# Side-chain replacements in a minibinder against a clostridial DGC domain-containing protein

A loop phenylalanine, flanked by lysines, was the only aromatic residue at the binding site on the target, a DGC domain-containing protein from Clostridia. The site also included a leucine-bearing helical patch and a loop of glutamine, glycine and alanine. None of the binders described here was made or assayed, and both the structures and the effects on binding were computed.

Target sequence (possibly one domain of the protein): MKIGILPCQGACNVGVMTNKVALNLVDNETVNMVCPLGLPLGIKNIIDMANVNEKHIALNGCPVKCASKALESAGITEYKEITLTSDFDIPKNKNFKDETNIDNVEAKVKDVIDEFLSEQKG

Starting binder, 86 residues in three helices: SGELMRAADNFLDAVDRVVKDLDKYDDLMTAESNFMGAVEDVVENDDNMDDQVVDAFADRAEDVTELAKEKLFEKAEELKAEKLHN

Modelled complex:
């Protein structure tokens, strides 16, 4: 099973945290980075790369949900949605250094990955 | 600091180009990767950076990201509408 993670590209605390969590979890075997900003263009190679993954995690920083919107724009409507501001009550701010709760965010994303992998075990 | 701001500006420029010519998507991917690298550099090296530089980059990066998102999703809706009517 291959799993795509889409971090938010926001230049704010929650945006930086989504990018950092995604980079910590990507291994380029099971868990792969999917770039959310290029995906809306509908370019076949980008969509084909996204669809190599059987499962997707939209890791949004704020309620704009740009990672979820990117998946929807590509016709990928089945994904796990995580939004840091609402799911972890993390207030959005412009402090790149504010990584409050990032360990809990990473743990939640790991739980989702493990759930996906357990669904395929047989 | 100018290198960081340049990475943000280059990303927005690449978005402007790809909206006009989808064959430029490789340029967008490169510019996005460089921009993500600049964000990582700030995160990893903020102890060694002037707070004013960090704040200036954060403000510019937020503006660039918001503008890029608006342009890309507007283009995505345009392309989606064209496919539905063709």
């Amino acid at each position: 099973m291959k799993i795509g993670i889409l971090p938010c590209q926001g230049a704010c605390n929650v945006g930086v945290m989504t990018n950092k969590v995604a980079l910590n979890l990507v291994d380029n075997e099971t868990v792969n980075m999917v770039c959310p900003l290029g995906l809306p263009l509908g370019i076949k190679n980008i969509i084909d790369m996204a669809n190599v993954n059987e499962k997707h995690i939209a890791l949004n920083g704020c309620p704009v949900k740009c990672a979820s919107k990117a998946l929807e724009s590509a016709g990928i409507t089945e994904y796990k949605e995580i939004t840091l501001t609402s799911d972890f009550d993390i207030p959005k701010n412009k402090n790149f250094k504010d990584e409050t709760n990032i360990d809990n965010v990473e743990a939640k994303v790991k739980d989702v990955i493990d759930e996906f992998l357990s669904e395929q075990k047989g | 600091s100018g290198e960081l701001m340049r990475a943000a500006d280059n990303f927005l420029d690449a978005v402007d180009r790809v909206v006009k010519d989808l064959d430029k998507y490789d340029d967008l991917m490169t510019a996005e990767s460089n921009f993500m690298g600049a964000v990582e550099d700030v995160v990893e090296n903020d102890d060694n950076m002037d707070d004013q530089v960090v704040d200036a980059f954060a403000d510019r990066a937020e503006d660039v990201t918001e503008l890029a998102k608006e342009k890309l999703f507007e283009k995505a809706e345009e392309l989606k509408a064209e496919k539905l009517h063709n």

Each design was made from, and compared with, the current lead, which was initially the starting binder. Residues belong to the binder unless marked as the target's.

## E40L and D51P

Neither Glu40 in helix 2 nor Asp51 in helix 3 touched the target consistently. The prediction for the E40L/D51P design was about equal binding, and it was not adopted. Leu40 met target Lys20 and Met36 reached target Asn19, apparently to little net effect, while Pro51 made no lasting contact.

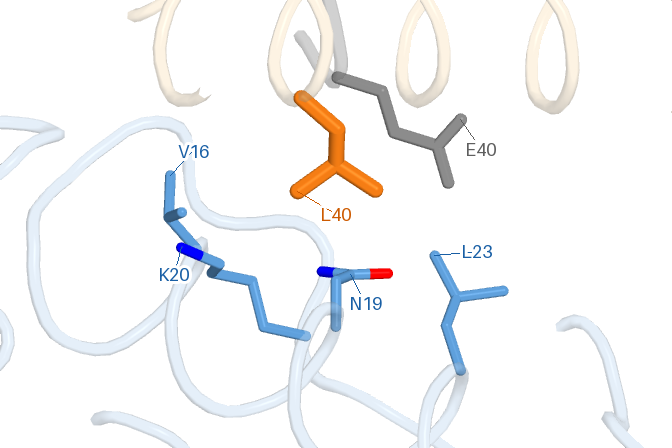
E40L near target Val16, Asn19, Lys20 and Leu23, with the old side chain gray, the new one orange and target residues blue. Here and below, any dashes link polar atoms that lie close in one sampled model; the text counts only contacts that most of the models share.

## E32G, V42I and D51L

In helix 2, Glu32 lay against target Leu37 and Val42 against target Phe96, whereas Asp51 had no steady partner. The E32G/V42I/D51L design was expected to bind more weakly than the current lead and was set aside. It could not be placed reliably on the target. Glycine may have destabilized the helix, although its effect was not isolated.

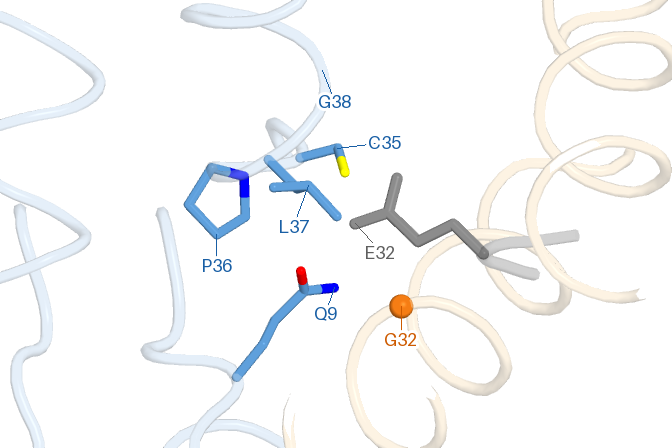
E32G near target Gln9, Cys35 and Leu37.

## L72P

Leu72 in helix 3 contacted target Leu37 and Leu41. The computed consequence of L72P was poorer binding, so leucine stayed. No dependable complex emerged. Proline lacks a backbone amide hydrogen and probably disrupted the helix where it met these leucines.

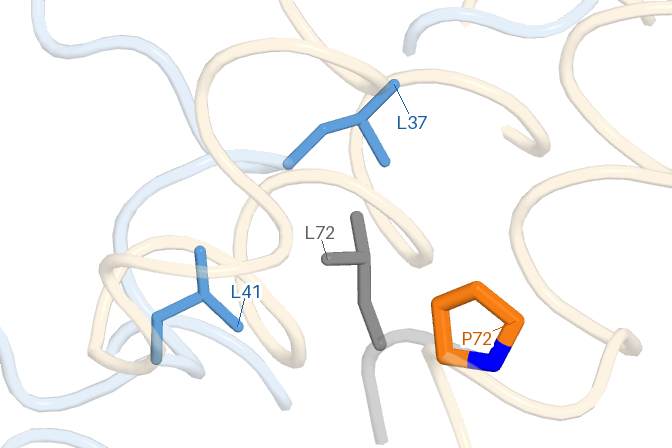
L72P, laid onto the earlier design's pose, beside target Leu37 and Leu41.

## E62K

Glu62 in helix 3 formed a salt bridge with target Lys94. The modelled interaction suffered with E62K, which was discarded. The binding geometry was uncertain, but the charge reversal plausibly turned attraction to the target's lysine-rich loop into repulsion.

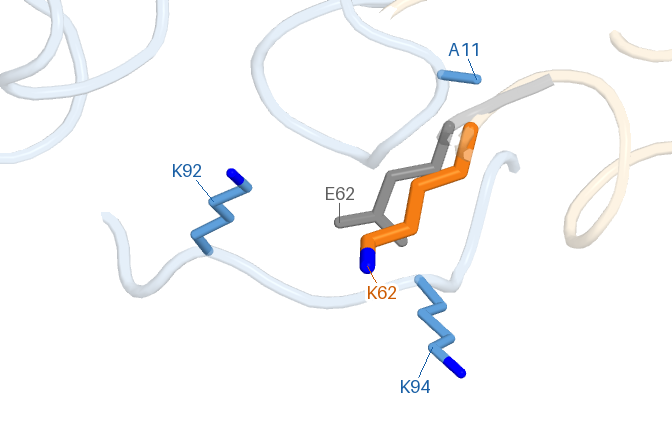
E62K near target Ala11, Lys92 and Lys94.

## V18E, T65I and F73L

Val18 in helix 1 touched target Leu41. In helix 3, Thr65 grazed target Gln9 and Gly10, and Phe73 covered target Pro40, Lys69 and Ala70. Carrying V18E, T65I and F73L, the binder was impaired in predicted binding, and the current lead stood. No reliable arrangement was found. A charge beside a target leucine or the loss of the aromatic ring could have contributed, but the replacements could not be judged separately.

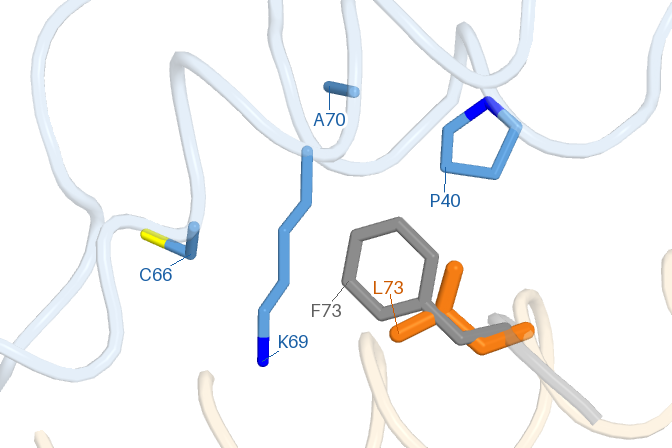
F73L, laid onto the earlier design's pose, beside target Pro40, Cys66, Lys69 and Ala70.

## F73E

F73E alone exchanged the ring on target Pro40, Lys69 and Ala70 for a carboxylate. Here the prediction was weaker binding, and Phe73 was retained. The design had no well-defined position on the target. Despite the nearby lysine, this patch seemed to prefer a broad nonpolar surface to a negative charge.

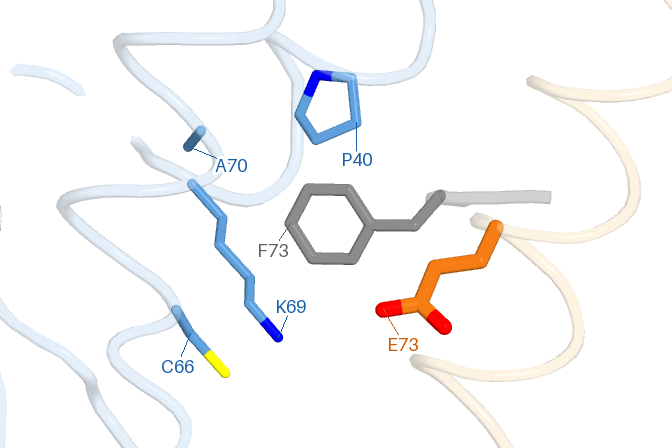
F73E near target Pro40, Cys66, Lys69 and Ala70.

## E62D

E62D shortened the acid paired with target Lys94. The design was expected to bind about as tightly as the current lead and did not displace it. Asp62 formed a salt bridge with target Lys92 while still touching target Lys94, and Phe73 reached target Cys66. Together with E62K, this suggested that charge mattered more than length where two lysines were within reach.

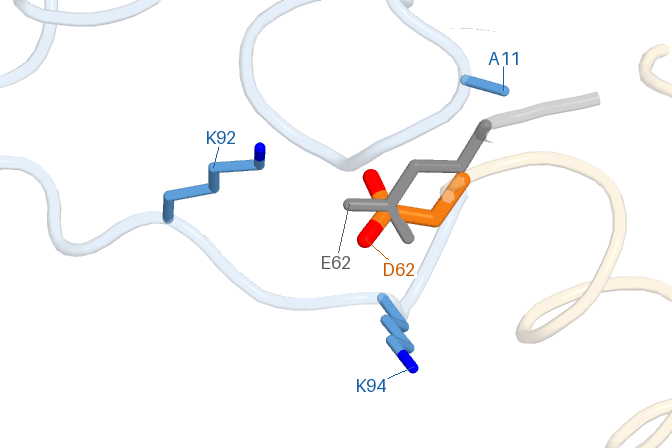
E62D near target Ala11, Lys92 and Lys94.

## Y25F

Tyr25 in helix 2 rested on target Ile43 and Ile46. The predicted consequence of Y25F was improved binding, and this design became the current lead. Phe25 kept both contacts and added target Gly38 and Leu41. Elsewhere, Phe73 gained target Cys66 and Leu72 lost target Leu37. Removing the hydroxyl probably let the ring settle into the hydrophobic patch without the cost of burying a polar group.

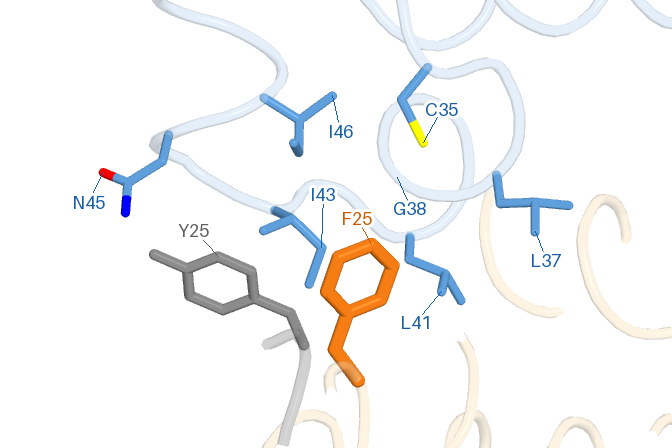
Y25F among target Gly38, Leu41, Ile43 and Ile46.

## T65S

In the current lead, Thr65 lay against target Gly10. The computed interaction benefited from T65S, which was carried forward. Ser65 formed a hydrogen bond to the backbone of target Ala11. Without threonine's methyl group, the hydroxyl may have approached this loop of small residues more freely.

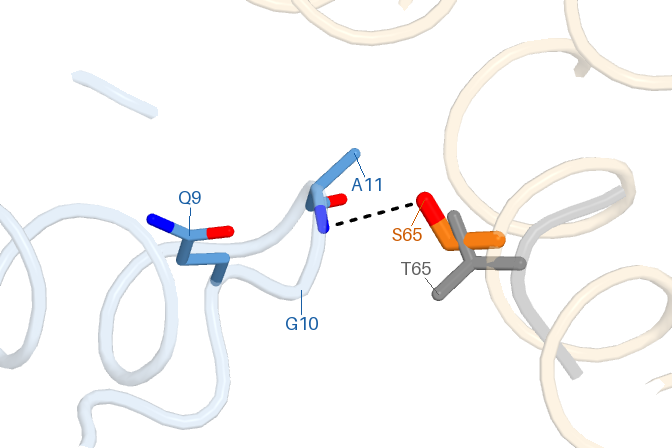
T65S beside target Gln9, Gly10 and Ala11.

## F25L

Phe25 spanned target Gly38, Leu41, Ile43 and Ile46. Carrying F25L, the binder was severely impaired in predicted binding, so phenylalanine was kept. No trustworthy binding mode was obtained. Hydrophobicity alone appeared insufficient, perhaps because leucine lacked the reach and flat face of the ring.

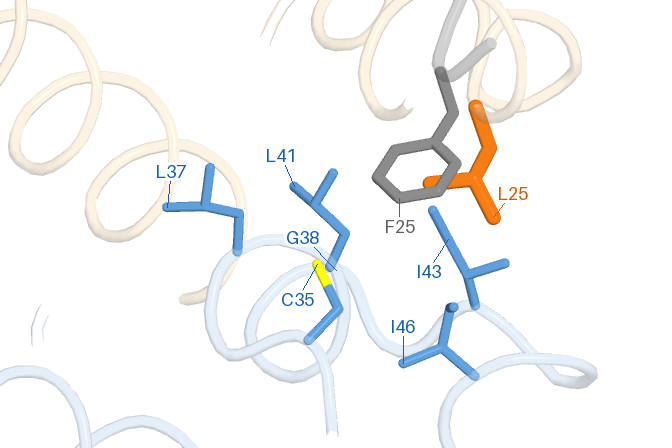
F25L among target Gly38, Leu41, Ile43 and Ile46.

## E32H and L72I

Glu32 touched target Leu37, and Leu72 touched target Leu41. For the E32H/L72I design the prediction was tighter binding, and it became the current lead. His32 kept target Leu37 and added target Gln9, while Ile72 contacted target Pro40 as well as Leu41. The broader packing may have outweighed the loss of the Ser65 hydrogen bond in this model, but neither replacement could be credited alone.

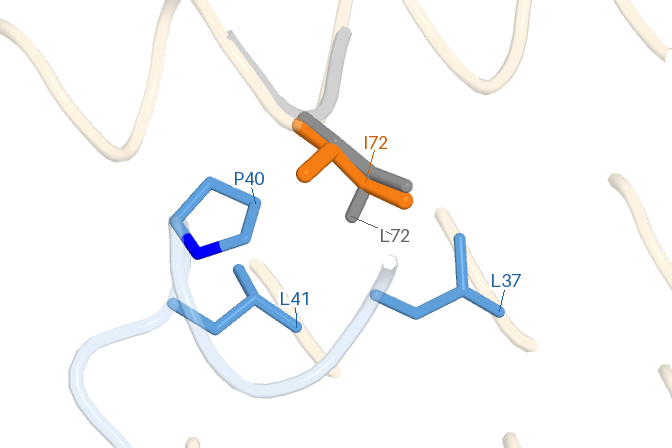
L72I beside target Leu37, Pro40 and Leu41.

## V39L and F57L

Val39 in helix 2 and Phe57 in helix 3 both pressed against target Phe96. The V39L/F57L design was expected to bind far more weakly than the current lead and was dropped. Leu39 touched target Ala11 and Phe96, and Asp59 met target Lys94, but Leu57 had no stable contact. Val42 also lost target Phe96, and Phe35 lost target Ala11. The pocket around the target's ring had probably loosened, through either or both replacements.

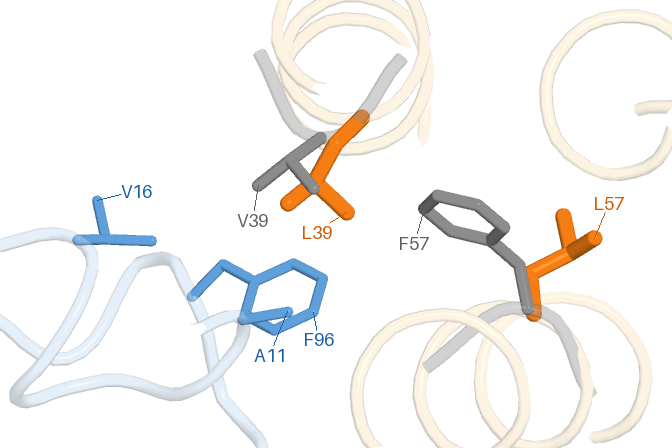
V39L and F57L near target Ala11, Val16 and Phe96.

## F25S

F25S removed the ring that covered target Gly38, Leu41, Ile43 and Ile46. Its modelled consequence was much poorer binding, and the current lead was unchanged. Ser25 reached only target Ile43. Although Ile72 gained target Leu37, Phe73 lost target Cys66, and Glu62 and Glu66 lost salt bridges to target Lys92. A small polar side chain presumably left the patch uncovered, which supported the need for a ring here.

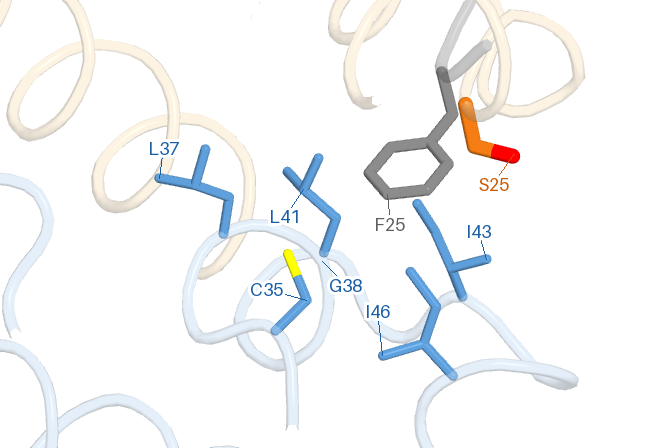
F25S among target Gly38, Leu41, Ile43 and Ile46.

## A58L

Ala58 in helix 3 only brushed target Lys94 and Phe96. The predicted interaction suffered with A58L, and alanine was retained. Leu58 contacted target Phe96, but Val42 lost that residue, Val43 lost target Lys97 and Phe35 lost target Ala11. The added bulk may have wedged helix 2 away from the target.

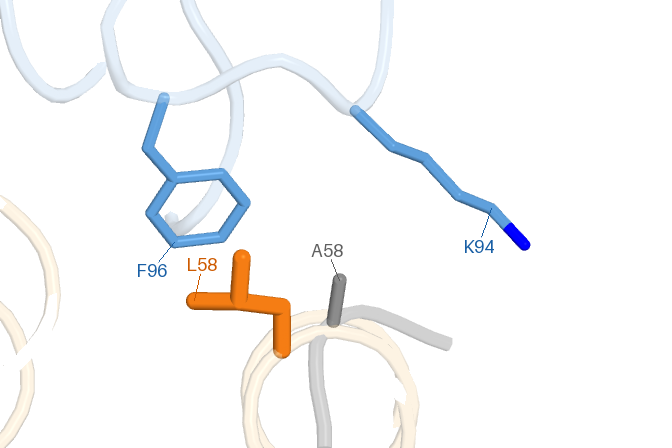
A58L beside target Lys94 and Phe96.

## V18A and V43A

Val18 touched target Leu41, and Val43 in helix 2 touched target Phe96 and Lys97. Carrying V18A and V43A, the binder was computed to bind less well than the current lead and was not kept. Ala18 no longer held a contact and Ala43 retained only target Phe96, although Phe25 gained target Leu37 and Asp59 met target Lys94. Reduced nonpolar packing was the likely cost.

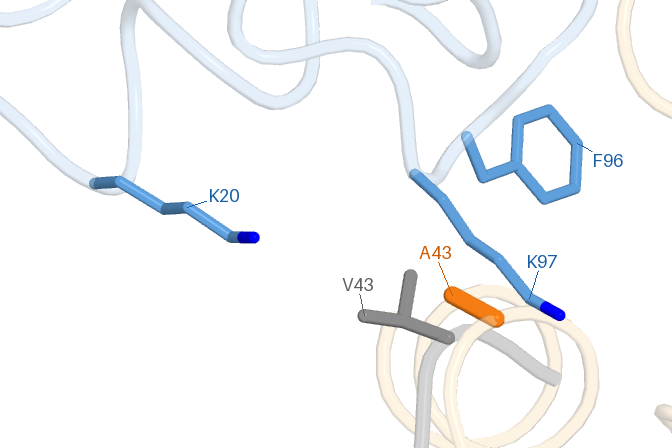
V43A near target Lys20, Phe96 and Lys97.

## V39I, V43A and K69M

Val39 contacted target Phe96, Val43 contacted target Phe96 and Lys97, and Lys69 in helix 3 lay on target Cys66. The prediction for V39I/V43A/K69M was stronger binding, and all three replacements entered the current lead. Each position kept its partners, while Ile39 added target Ala11 and Met69 added target Leu37. His32 gained a hydrogen bond to target Gln9 and Asp47 a salt bridge to target Lys97, though Phe35 lost target Ala11. Fuller nonpolar packing was a plausible cause. V43A had appeared in designs with opposite outcomes, so its own effect remained unresolved.

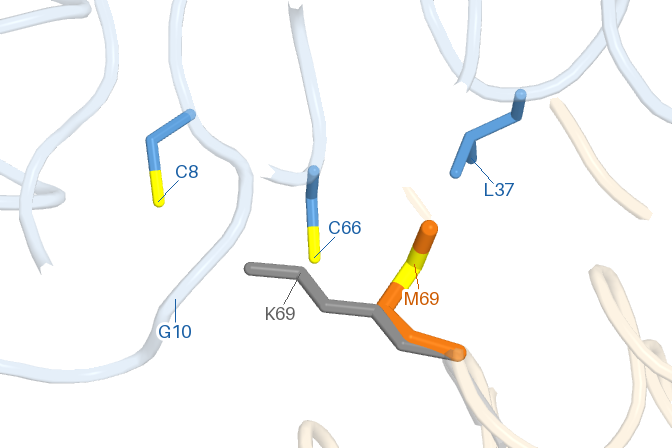
K69M near target Cys8, Gly10, Leu37 and Cys66.

## I72T, A76Y and L79V

Along helix 3, Ile72 contacted target Leu37, Pro40 and Leu41, Ala76 touched target Pro40, and Leu79 touched target Leu41. The I72T/A76Y/L79V design was expected to bind more weakly and was set aside. Tyr76 added target Ser73, but Thr72 kept only target Leu41 and Val79 had no steady partner. Leu22 shifted from target Leu41 to Ile43, Met69 lost target Leu37, and Phe73 lost target Cys66. Together, the replacements probably thinned the hydrophobic cover over the target's leucines.

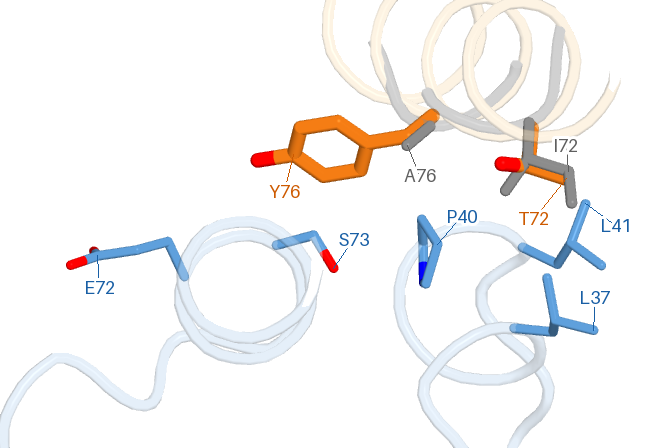
I72T and A76Y near target Leu37, Pro40, Leu41 and Ser73.

## Y25F, E32H, V39I, V43A, T65S, K69M and L72I combined

The best design overall carried these seven replacements. It was predicted to bind far better than the starting binder, and its interface was modelled with confidence, including the Ser65 hydrogen bond.

Final binder sequence: SGELMRAADNFLDAVDRVVKDLDKFDDLMTAHSNFMGAIEDVAENDDNMDDQVVDAFADRAEDVSELAMEKIFEKAEELKAEKLHN

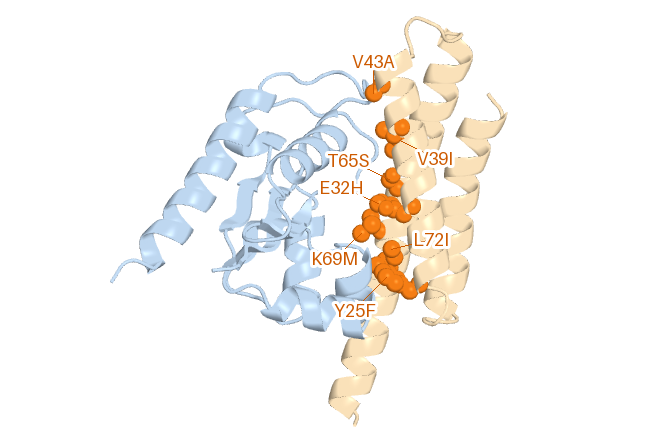
The final complex, with the target pale blue, the binder pale orange and side chains that differ from the start as orange spheres.

## What the predictions favored

At the target's helical patch, from Leu37 to Ile46, the predictions favored close nonpolar cover. Binder position 25 did best with phenylalanine, ahead of tyrosine and far ahead of leucine or serine. Val18, Met69, Ile72 and Leu79 added aliphatic packing, although support for these choices came from combined replacements. Phe73 supplied another ring over target Pro40, Cys66, Lys69 and Ala70.

Around target Phe96, the favored pocket consisted of Ile39, Val42, Ala43 and Phe57, with a small residue at position 58. The neighboring target lysines were matched by acids at binder positions 46, 47, 59 and 62, the last accepting glutamate or aspartate. At the target loop from Gln9 to Ala11, His32 and Ser65 provided hydrogen bonds.

The predictions argued against proline at position 72, positive charge at 62, negative charge at 73, leucine-sized bulk at 58 and, most strongly among single replacements, loss of the ring at 25.